Scientist: The target is an immunoglobulin V-set domain-containing protein from catfish (Siluroidei), and the binder is a 65-residue minibinder.

Target: MKTLYLFTLTLSGVLTQVSDFLVKYPYNPICAVRGFSVSIPCSYYYPTSNPRIQVTQKLWCSMNSNTERCTDPPYVYNSSSITTSDFEYAGDNKSNCTLLIHNVQFSYSGEYRFRFITDKAGGRWTGVPGAILQVAGKF

Starting design: SEQLAKDMADMATLRAMIKEIRQILASTPPDTPETKILHMKLEQRLFDAEQWLAEVQERVRRANQ

The predicted pose of the binder on its target:
Amino acid sequence: MKTLYLFTLTLSGVLTQVSDFLVKYPYNPICAVRGFSVSIPCSYYYPTSNPRIQVTQKLWCSMNSNTERCTDPPYVYNSSSITTSDFEYAGDNKSNCTLLIHNVQFSYSGEYRFRFITDKAGGRWTGVPGAILQVAGKF
Amino acid sequence: SEQLAKDMADMATLRAMIKEIRQILASTPPDTPETKILHMKLEQRLFDAEQWLAEVQERVRRANQ
């Protein structure tokens, strides 16, 4: 009885945790003017009440160039491989995933997705649908 | 070994997640804006879970050789 009851509770716990990982883009679509900077506001969530889950990697993809599900390169931002580019991570390792894009170009228009990876099984998540960036010219 | 025991536990967790996600997808037609978004999210999770399971299974298979 105890073993079956504990197994059932464990399975139910796994089932309910499917909804505990998520990414939100509070402003979508985002409009930007060519040559200026713009941010893509972003928040991410994962179970924190039992603080054993750690975020180990954070990624941003342009879906113009990423033909996969943001699970493989190329990335516009990778926390494990810092490069100099127009794309800057303005978030943190906790809950803010905001991407800052400098000197926006018309070719930057498109869908962007945030992905984070944790140290727990099932704890990899990409925010879908992504944030849409629309770049326009100056008047 | 500790790695093998962790890998076996991770496989069990991933299999349970995959089963649940497939059951929800099969029982919830994507016929409203809300259920279409739910399907998109669950299909991403399913892809990630299946990819991770394959990685762990291969590691365990090699460890048993």

How does it sit?

Colleague: The structures and binding outcomes are all in silico predictions, not measurements. The binder's second helix lies across target strands carrying R115 and R124 to T126, with D48 pairing with the target's R115 and E55 with its R124. The first helix leans on the target loop at A121 and G122.

Scientist: Each trial mutates the reference, the best design so far. Take E20W+Q44E+D48Q. E20 touches the target's L15, Q44 its T126, and D48 its R115. Is this predicted to be the better binder?

Colleague: No, predicted worse, with no reliable placement on the target. Removing D48's charge may contribute, but the mutations can't be separated.

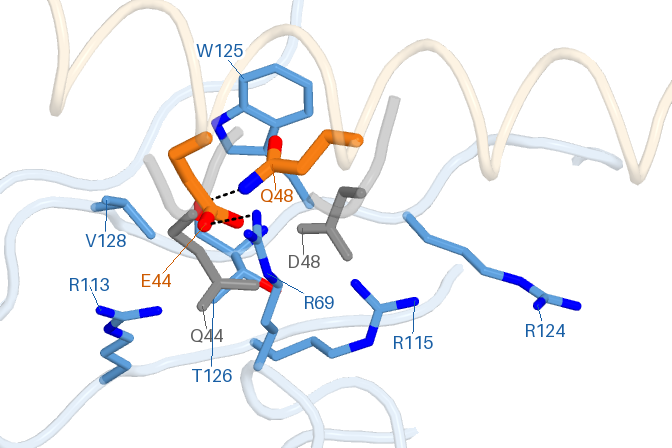
Q44E and D48Q near target R115 and T126, with old side chains gray, new ones orange and target residues blue. In every panel, a dashed line is a polar contact in that particular model; the text follows the consensus of the predictions, so the two can differ.

Scientist: L14F+E20N+Q44G also changes L14, which rests on the target's A121. Does binding get worse or better?

Colleague: Worse, the prediction says, and the binding mode is uncertain. Glycine removes the side chain facing the target's T126 and tends to loosen helices, which is one possible cause.

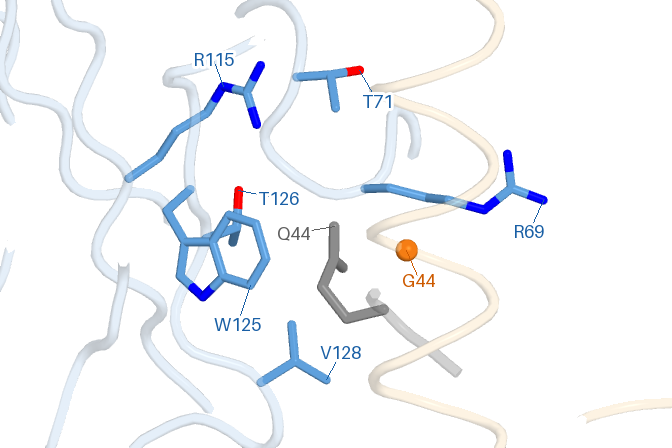
Q44G near target T126 and V128.

Scientist: In L14F+Q44K+W52I, the additional site is W52, which covers the target's K120 through R124. Does this reduce the hold?

Colleague: Yes, the predicted hold is reduced, and no convincing arrangement emerges. Lysine might be repelled by the target's arginines, though either partner mutation could be responsible.

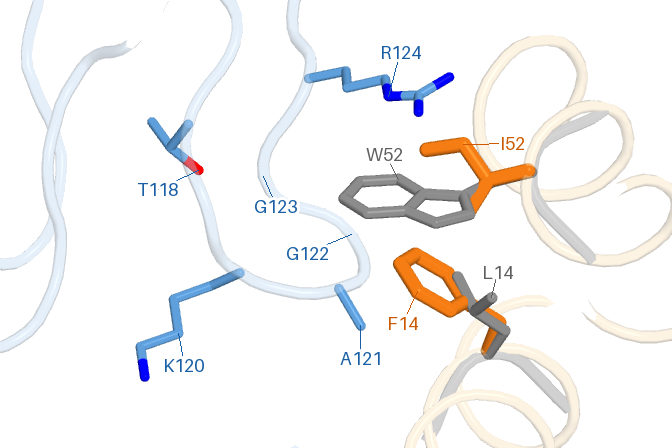
W52I and L14F, laid onto the earlier pose, near target K120 to R124.

Scientist: What would you expect from D10L+E20V+W52S? D10 touches the target's A121, beside W52's patch, and E20 its L15.

Colleague: Expect weaker binding, again without a dependable structure to explain it. The starting design remains the reference.

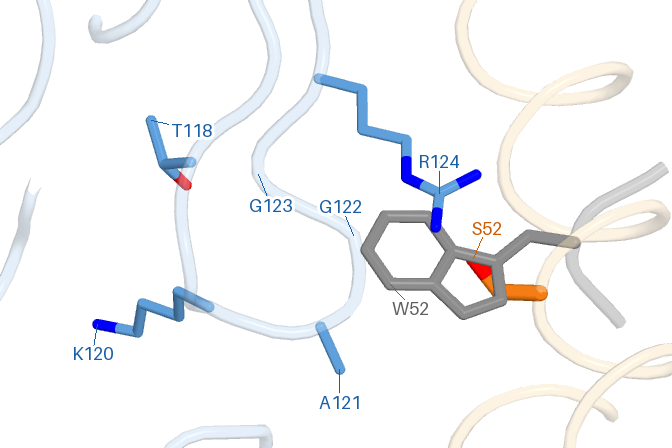
W52S near target K120 to R124.

Scientist: K41, on the second helix, lies against the target's W125. Will the target be bound less tightly after K41Q?

Colleague: No, more tightly, by prediction. Glutamine sits against the target's V128 and hydrogen-bonds to its backbone. A neutral amide plausibly suits that exposed backbone, and it removes a positive charge near an arginine-rich surface. K41Q joins the reference.

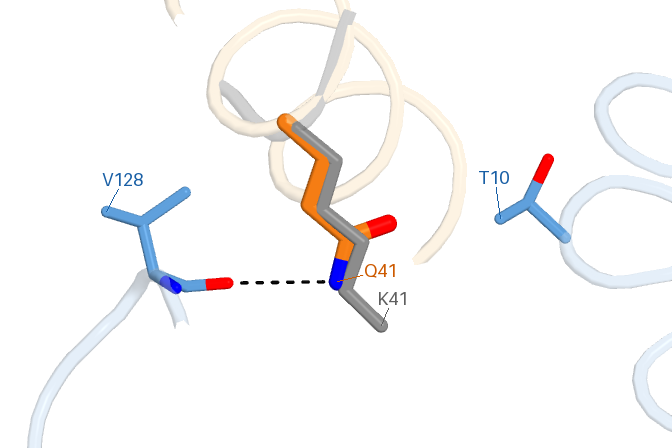
K41Q, with the old binder laid onto the new pose, near target T10 and V128.

Scientist: M40 nestles against the target's V128 and P129. Is M40E predicted to be the better binder?

Colleague: No, predicted worse. Glutamate keeps V128 and forms a salt bridge with the target's R113, while binder Q44 gains contacts with R69 and V128. But it leaves P129 and approaches the target's E111. Like-charge repulsion and lost nonpolar packing probably outweigh the gains.

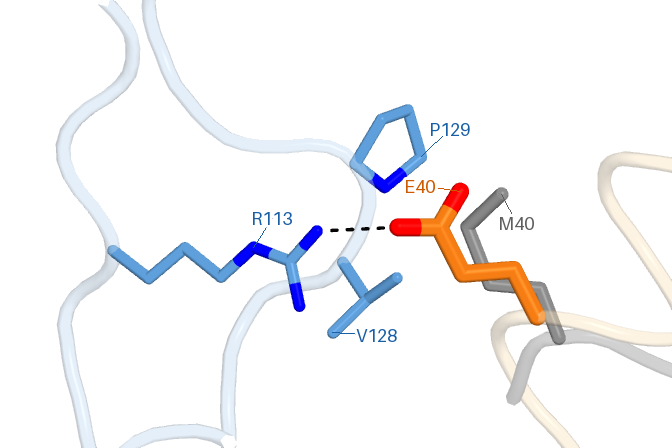
M40E near target R113, V128 and P129.

Scientist: E43 only grazes the target's R69. Is binding worse or better with E43D?

Colleague: Most likely neither. Aspartate grazes R69 too, so length seems unimportant at this edge. The reference stays.

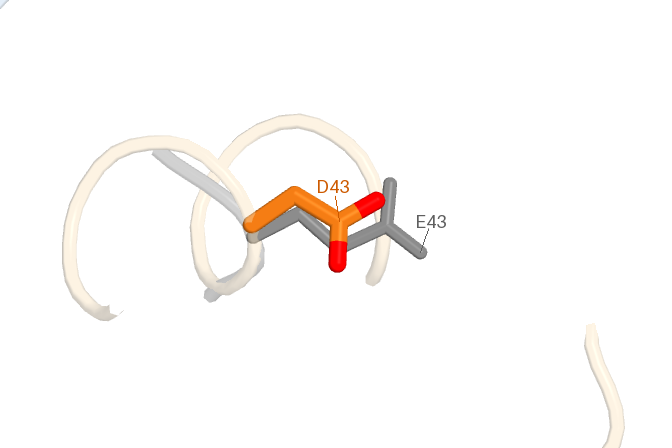
E43D, with no target residue close enough to be drawn.

Scientist: Q41 has that hydrogen bond to the target's V128 backbone. Does Q41L reduce the hold?

Colleague: Yes, the modelled hold is reduced. Leucine cannot make the bond and hardly reaches V128. With lysine also behind glutamine, the amide appears to be what matters.

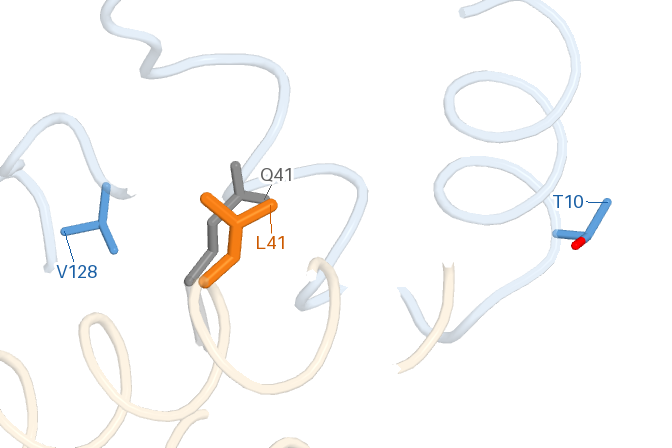
Q41L near target T10 and V128.

Scientist: In the current reference, E20 on the first helix touches the target's T3. What would you expect from E20S?

Colleague: Expect roughly unchanged binding. Serine meets the target's V14 instead, and binder I24 picks up its L11. These shifting contacts near the target's N-terminus seem to contribute little.

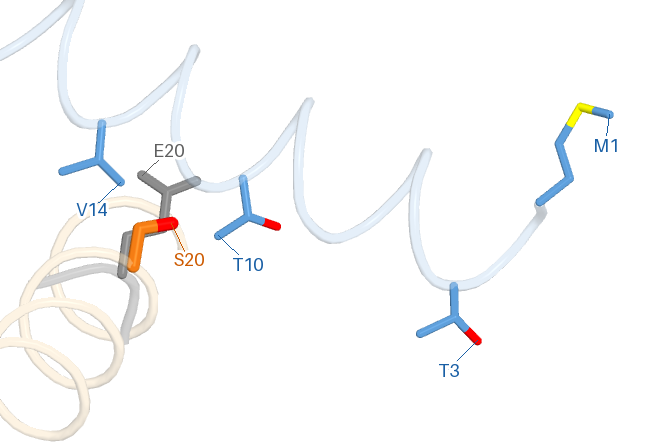
E20S near target T3 and V14.

Scientist: Consider M17V+T35G+D48H. M17 rests on the target's G122, T35 has no consistent partner, and D48 pairs with its R115. Will the target be bound less tightly?

Colleague: Yes, far less tightly in the prediction, with no trustworthy placement. Histidine gives up the acid facing R115, a plausible cause, though the shorter valine or the glycine could also matter.

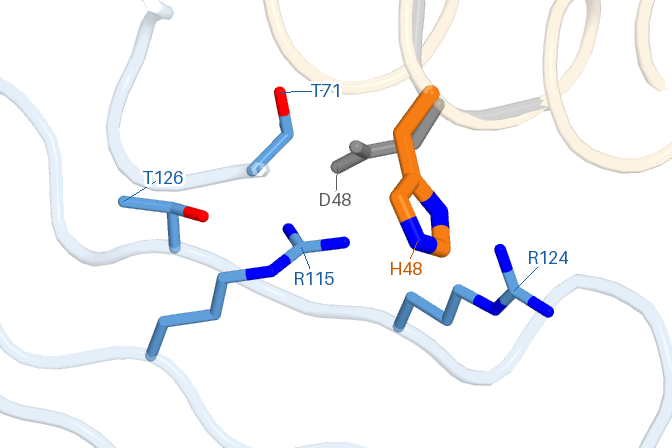
D48H, laid onto the earlier pose, near target R115, R124 and T126.

Scientist: In D10A+A16P+E34R, only D10 has a steady contact, with the target's A121. Is this predicted to be the better binder?

Colleague: No, predicted worse. The binder shifts, A10 just brushes A121, and M17 leaves the target's G122. P16 and R34 find no steady partner. Proline may distort the first helix, but its effect isn't isolated.

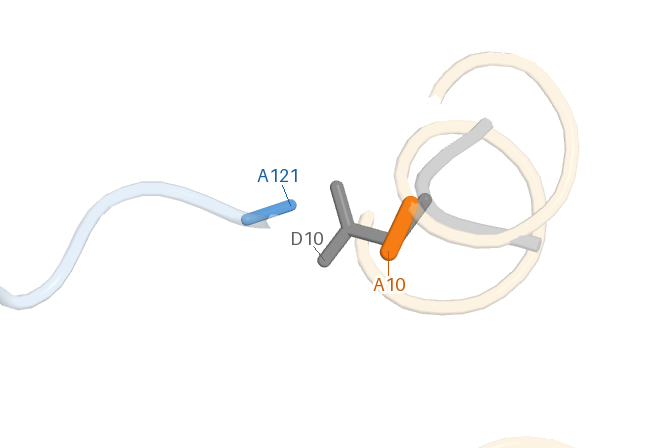
D10A, with the old binder laid onto the new pose, near target A121.

Scientist: L38, on the second helix, contacts the target's L11. Does binding get worse or better with L38V?

Colleague: Most likely neither. Valine loses that contact, while binder R45 gains one with the target's V18. The L11 contact looks dispensable.

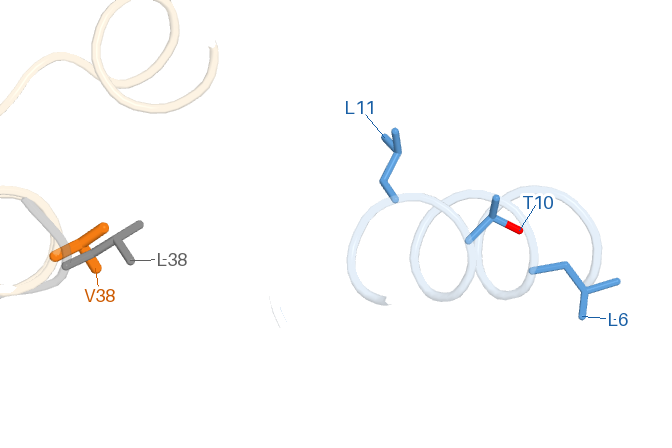
L38V near target L6, T10 and L11.

Scientist: K6R+L38Q+R45V changes that leucine too, along with K6, which skims the target's D119, and R45, which lies on its W125. Does it reduce the hold?

Colleague: No, the predicted hold is about the same. R6 has no steady partner, Q38 skims the target's Y5 to F7, and V45 still lies on W125. Packing may count for more than charge at 45. None of these is kept.

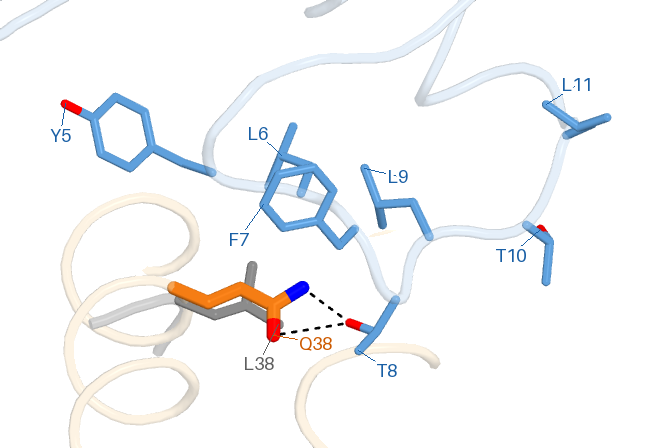
L38Q near target Y5 to L11.

Scientist: W52 spreads over the target's K120 through R124. What would you expect from W52E?

Colleague: Expect much stronger binding. The binder shifts, and glutamate packs against the target's A121 and R124, hydrogen-bonds to the G122 backbone and forms a salt bridge with R124. Binder Q44 also bonds to the target's R69 backbone. Tryptophan covers more of the loop, but glutamate appears to complement its charge and exposed backbone, as the earlier isoleucine and serine could not. W52E joins the reference.

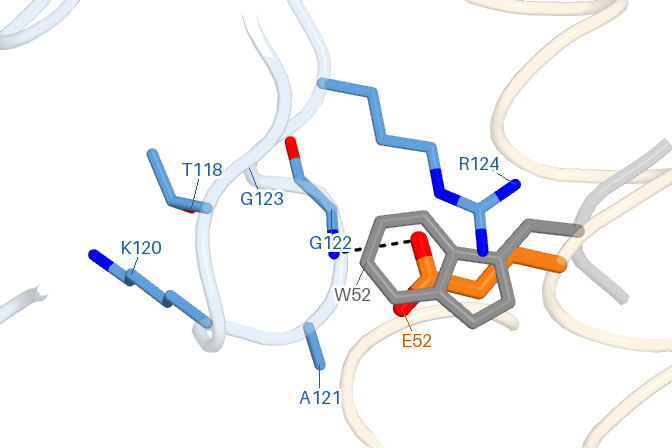
W52E near target A121, G122 and R124.

Scientist: In R22Q+I24Q+E43N, none of the old residues has a steady target contact in this reference. Will the target be bound less tightly?

Colleague: No, it is predicted to be bound more tightly. The binder shifts again, Q24 settles against the target's V18, N43 brushes its R69, and Q22 stays free. The V18 contact may help, but no single mutation can take the credit. All three enter the reference.

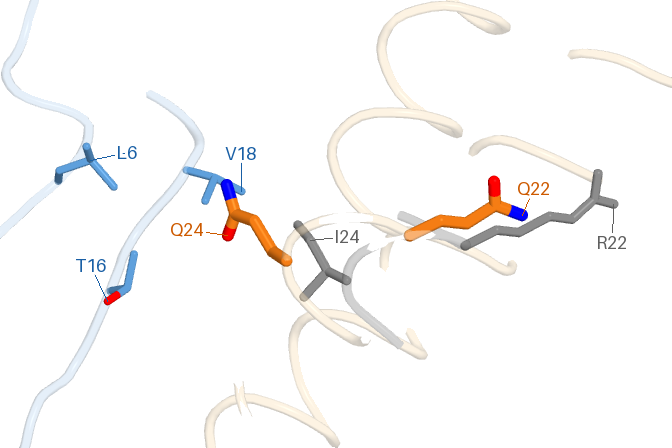
I24Q and R22Q near target L6, T16 and V18.

Scientist: E52 engages the target's A121, G122 and R124. Is E52D predicted to be the better binder?

Colleague: No, predicted far worse. Aspartate keeps the salt bridge and backbone bond, yet both it and binder T13 lose the target's A121. Charge alone seems insufficient: glutamate's extra methylene probably lets it make those bonds while staying packed against the loop.

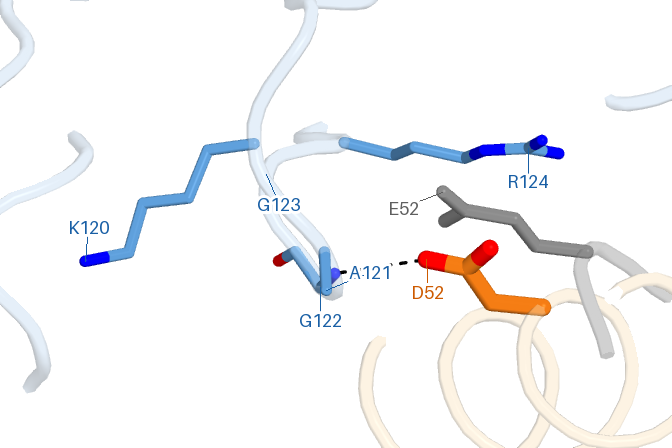
E52D near target A121, G122 and R124.

Scientist: L42, on the second helix, has no consistent target partner. Is binding worse or better with L42H?

Colleague: Most likely neither. Histidine grazes the target's V18. Binder I37 and Q41 gain the target's P129 and W125 respectively, while L14 loses its A121. These small changes may cancel, and the reference stays.

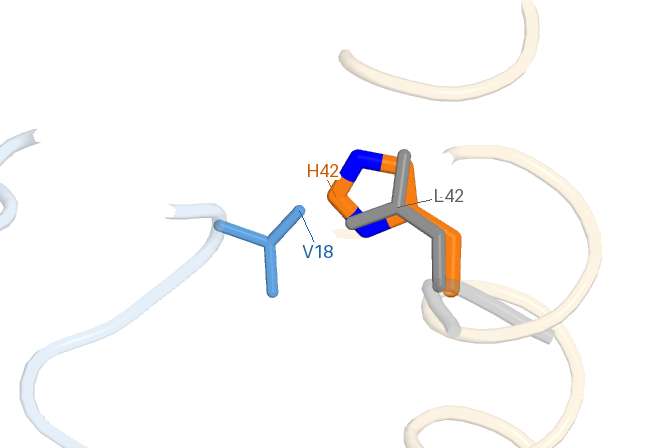
L42H near target V18.

Scientist: D48 still forms its salt bridge with the target's R115. Does D48Q alone reduce the hold?

Colleague: Yes, the predicted hold is greatly reduced. Glutamine packs on the target's W125 and bonds to its T126 backbone, but the salt bridge is gone and the binder moves. Binder L14 loses the target's A121, M40 loses its V128, and Q41 loses its backbone bond. The charge pair probably anchors the whole arrangement, consistent with the earlier combinations that replace D48.

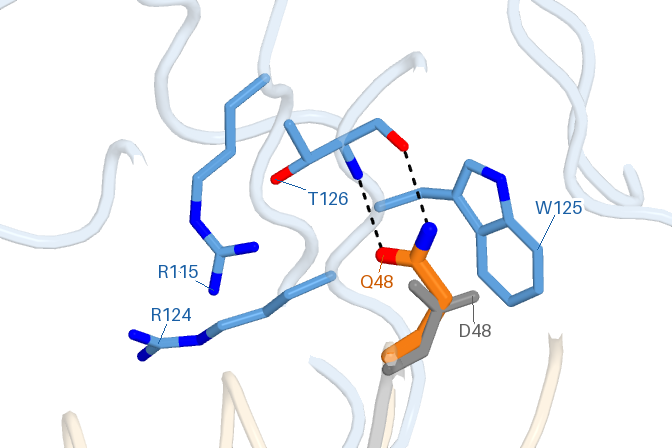
D48Q, with the old binder laid onto the new pose, near target R115, W125 and T126.

Scientist: Which design is best overall?

Colleague: The one carrying R22Q+I24Q+K41Q+E43N+W52E. It is predicted to bind far better than the start, with a confidently modelled interface.

Final design: SEQLAKDMADMATLRAMIKEIQQQLASTPPDTPETKILHMQLNQRLFDAEQELAEVQERVRRANQ

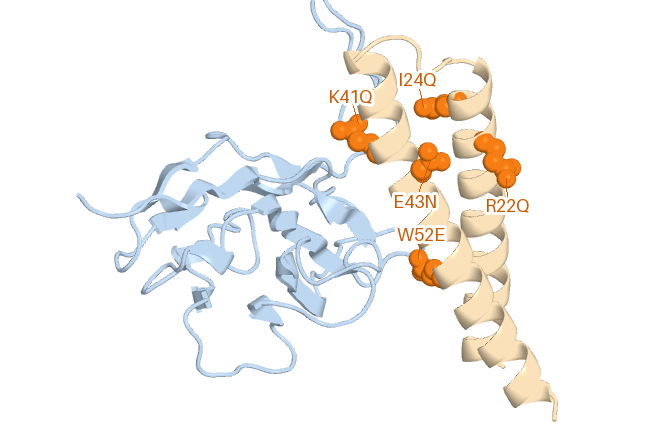
The final complex, with the target pale blue, the binder pale orange and side chains that differ from the start as orange spheres.

Scientist: What does this target want from a binder?

Colleague: The predictions favor acids on the second helix facing the target's arginines: aspartate at 48 for R115, and glutamate at 52 for R124 and the G122 backbone. They favor glutamine at 41 for the V128 backbone, and methionine over glutamate at 40, against V128 and P129.

Binder Q44, F47 and E55 add contacts with the target's R69, T71, R124 and T126, and the first helix rests on its A121 and G122, though these contributions aren't tested singly. Binder positions 20, 38, 42 and 43 tolerate the single mutations tried.

The predictions argue against neutralizing 48, shortening the acid at 52, putting leucine at 41 or placing an acid beside the target's E111. A new salt bridge or hydrogen bond seems to help only when the surrounding packing survives.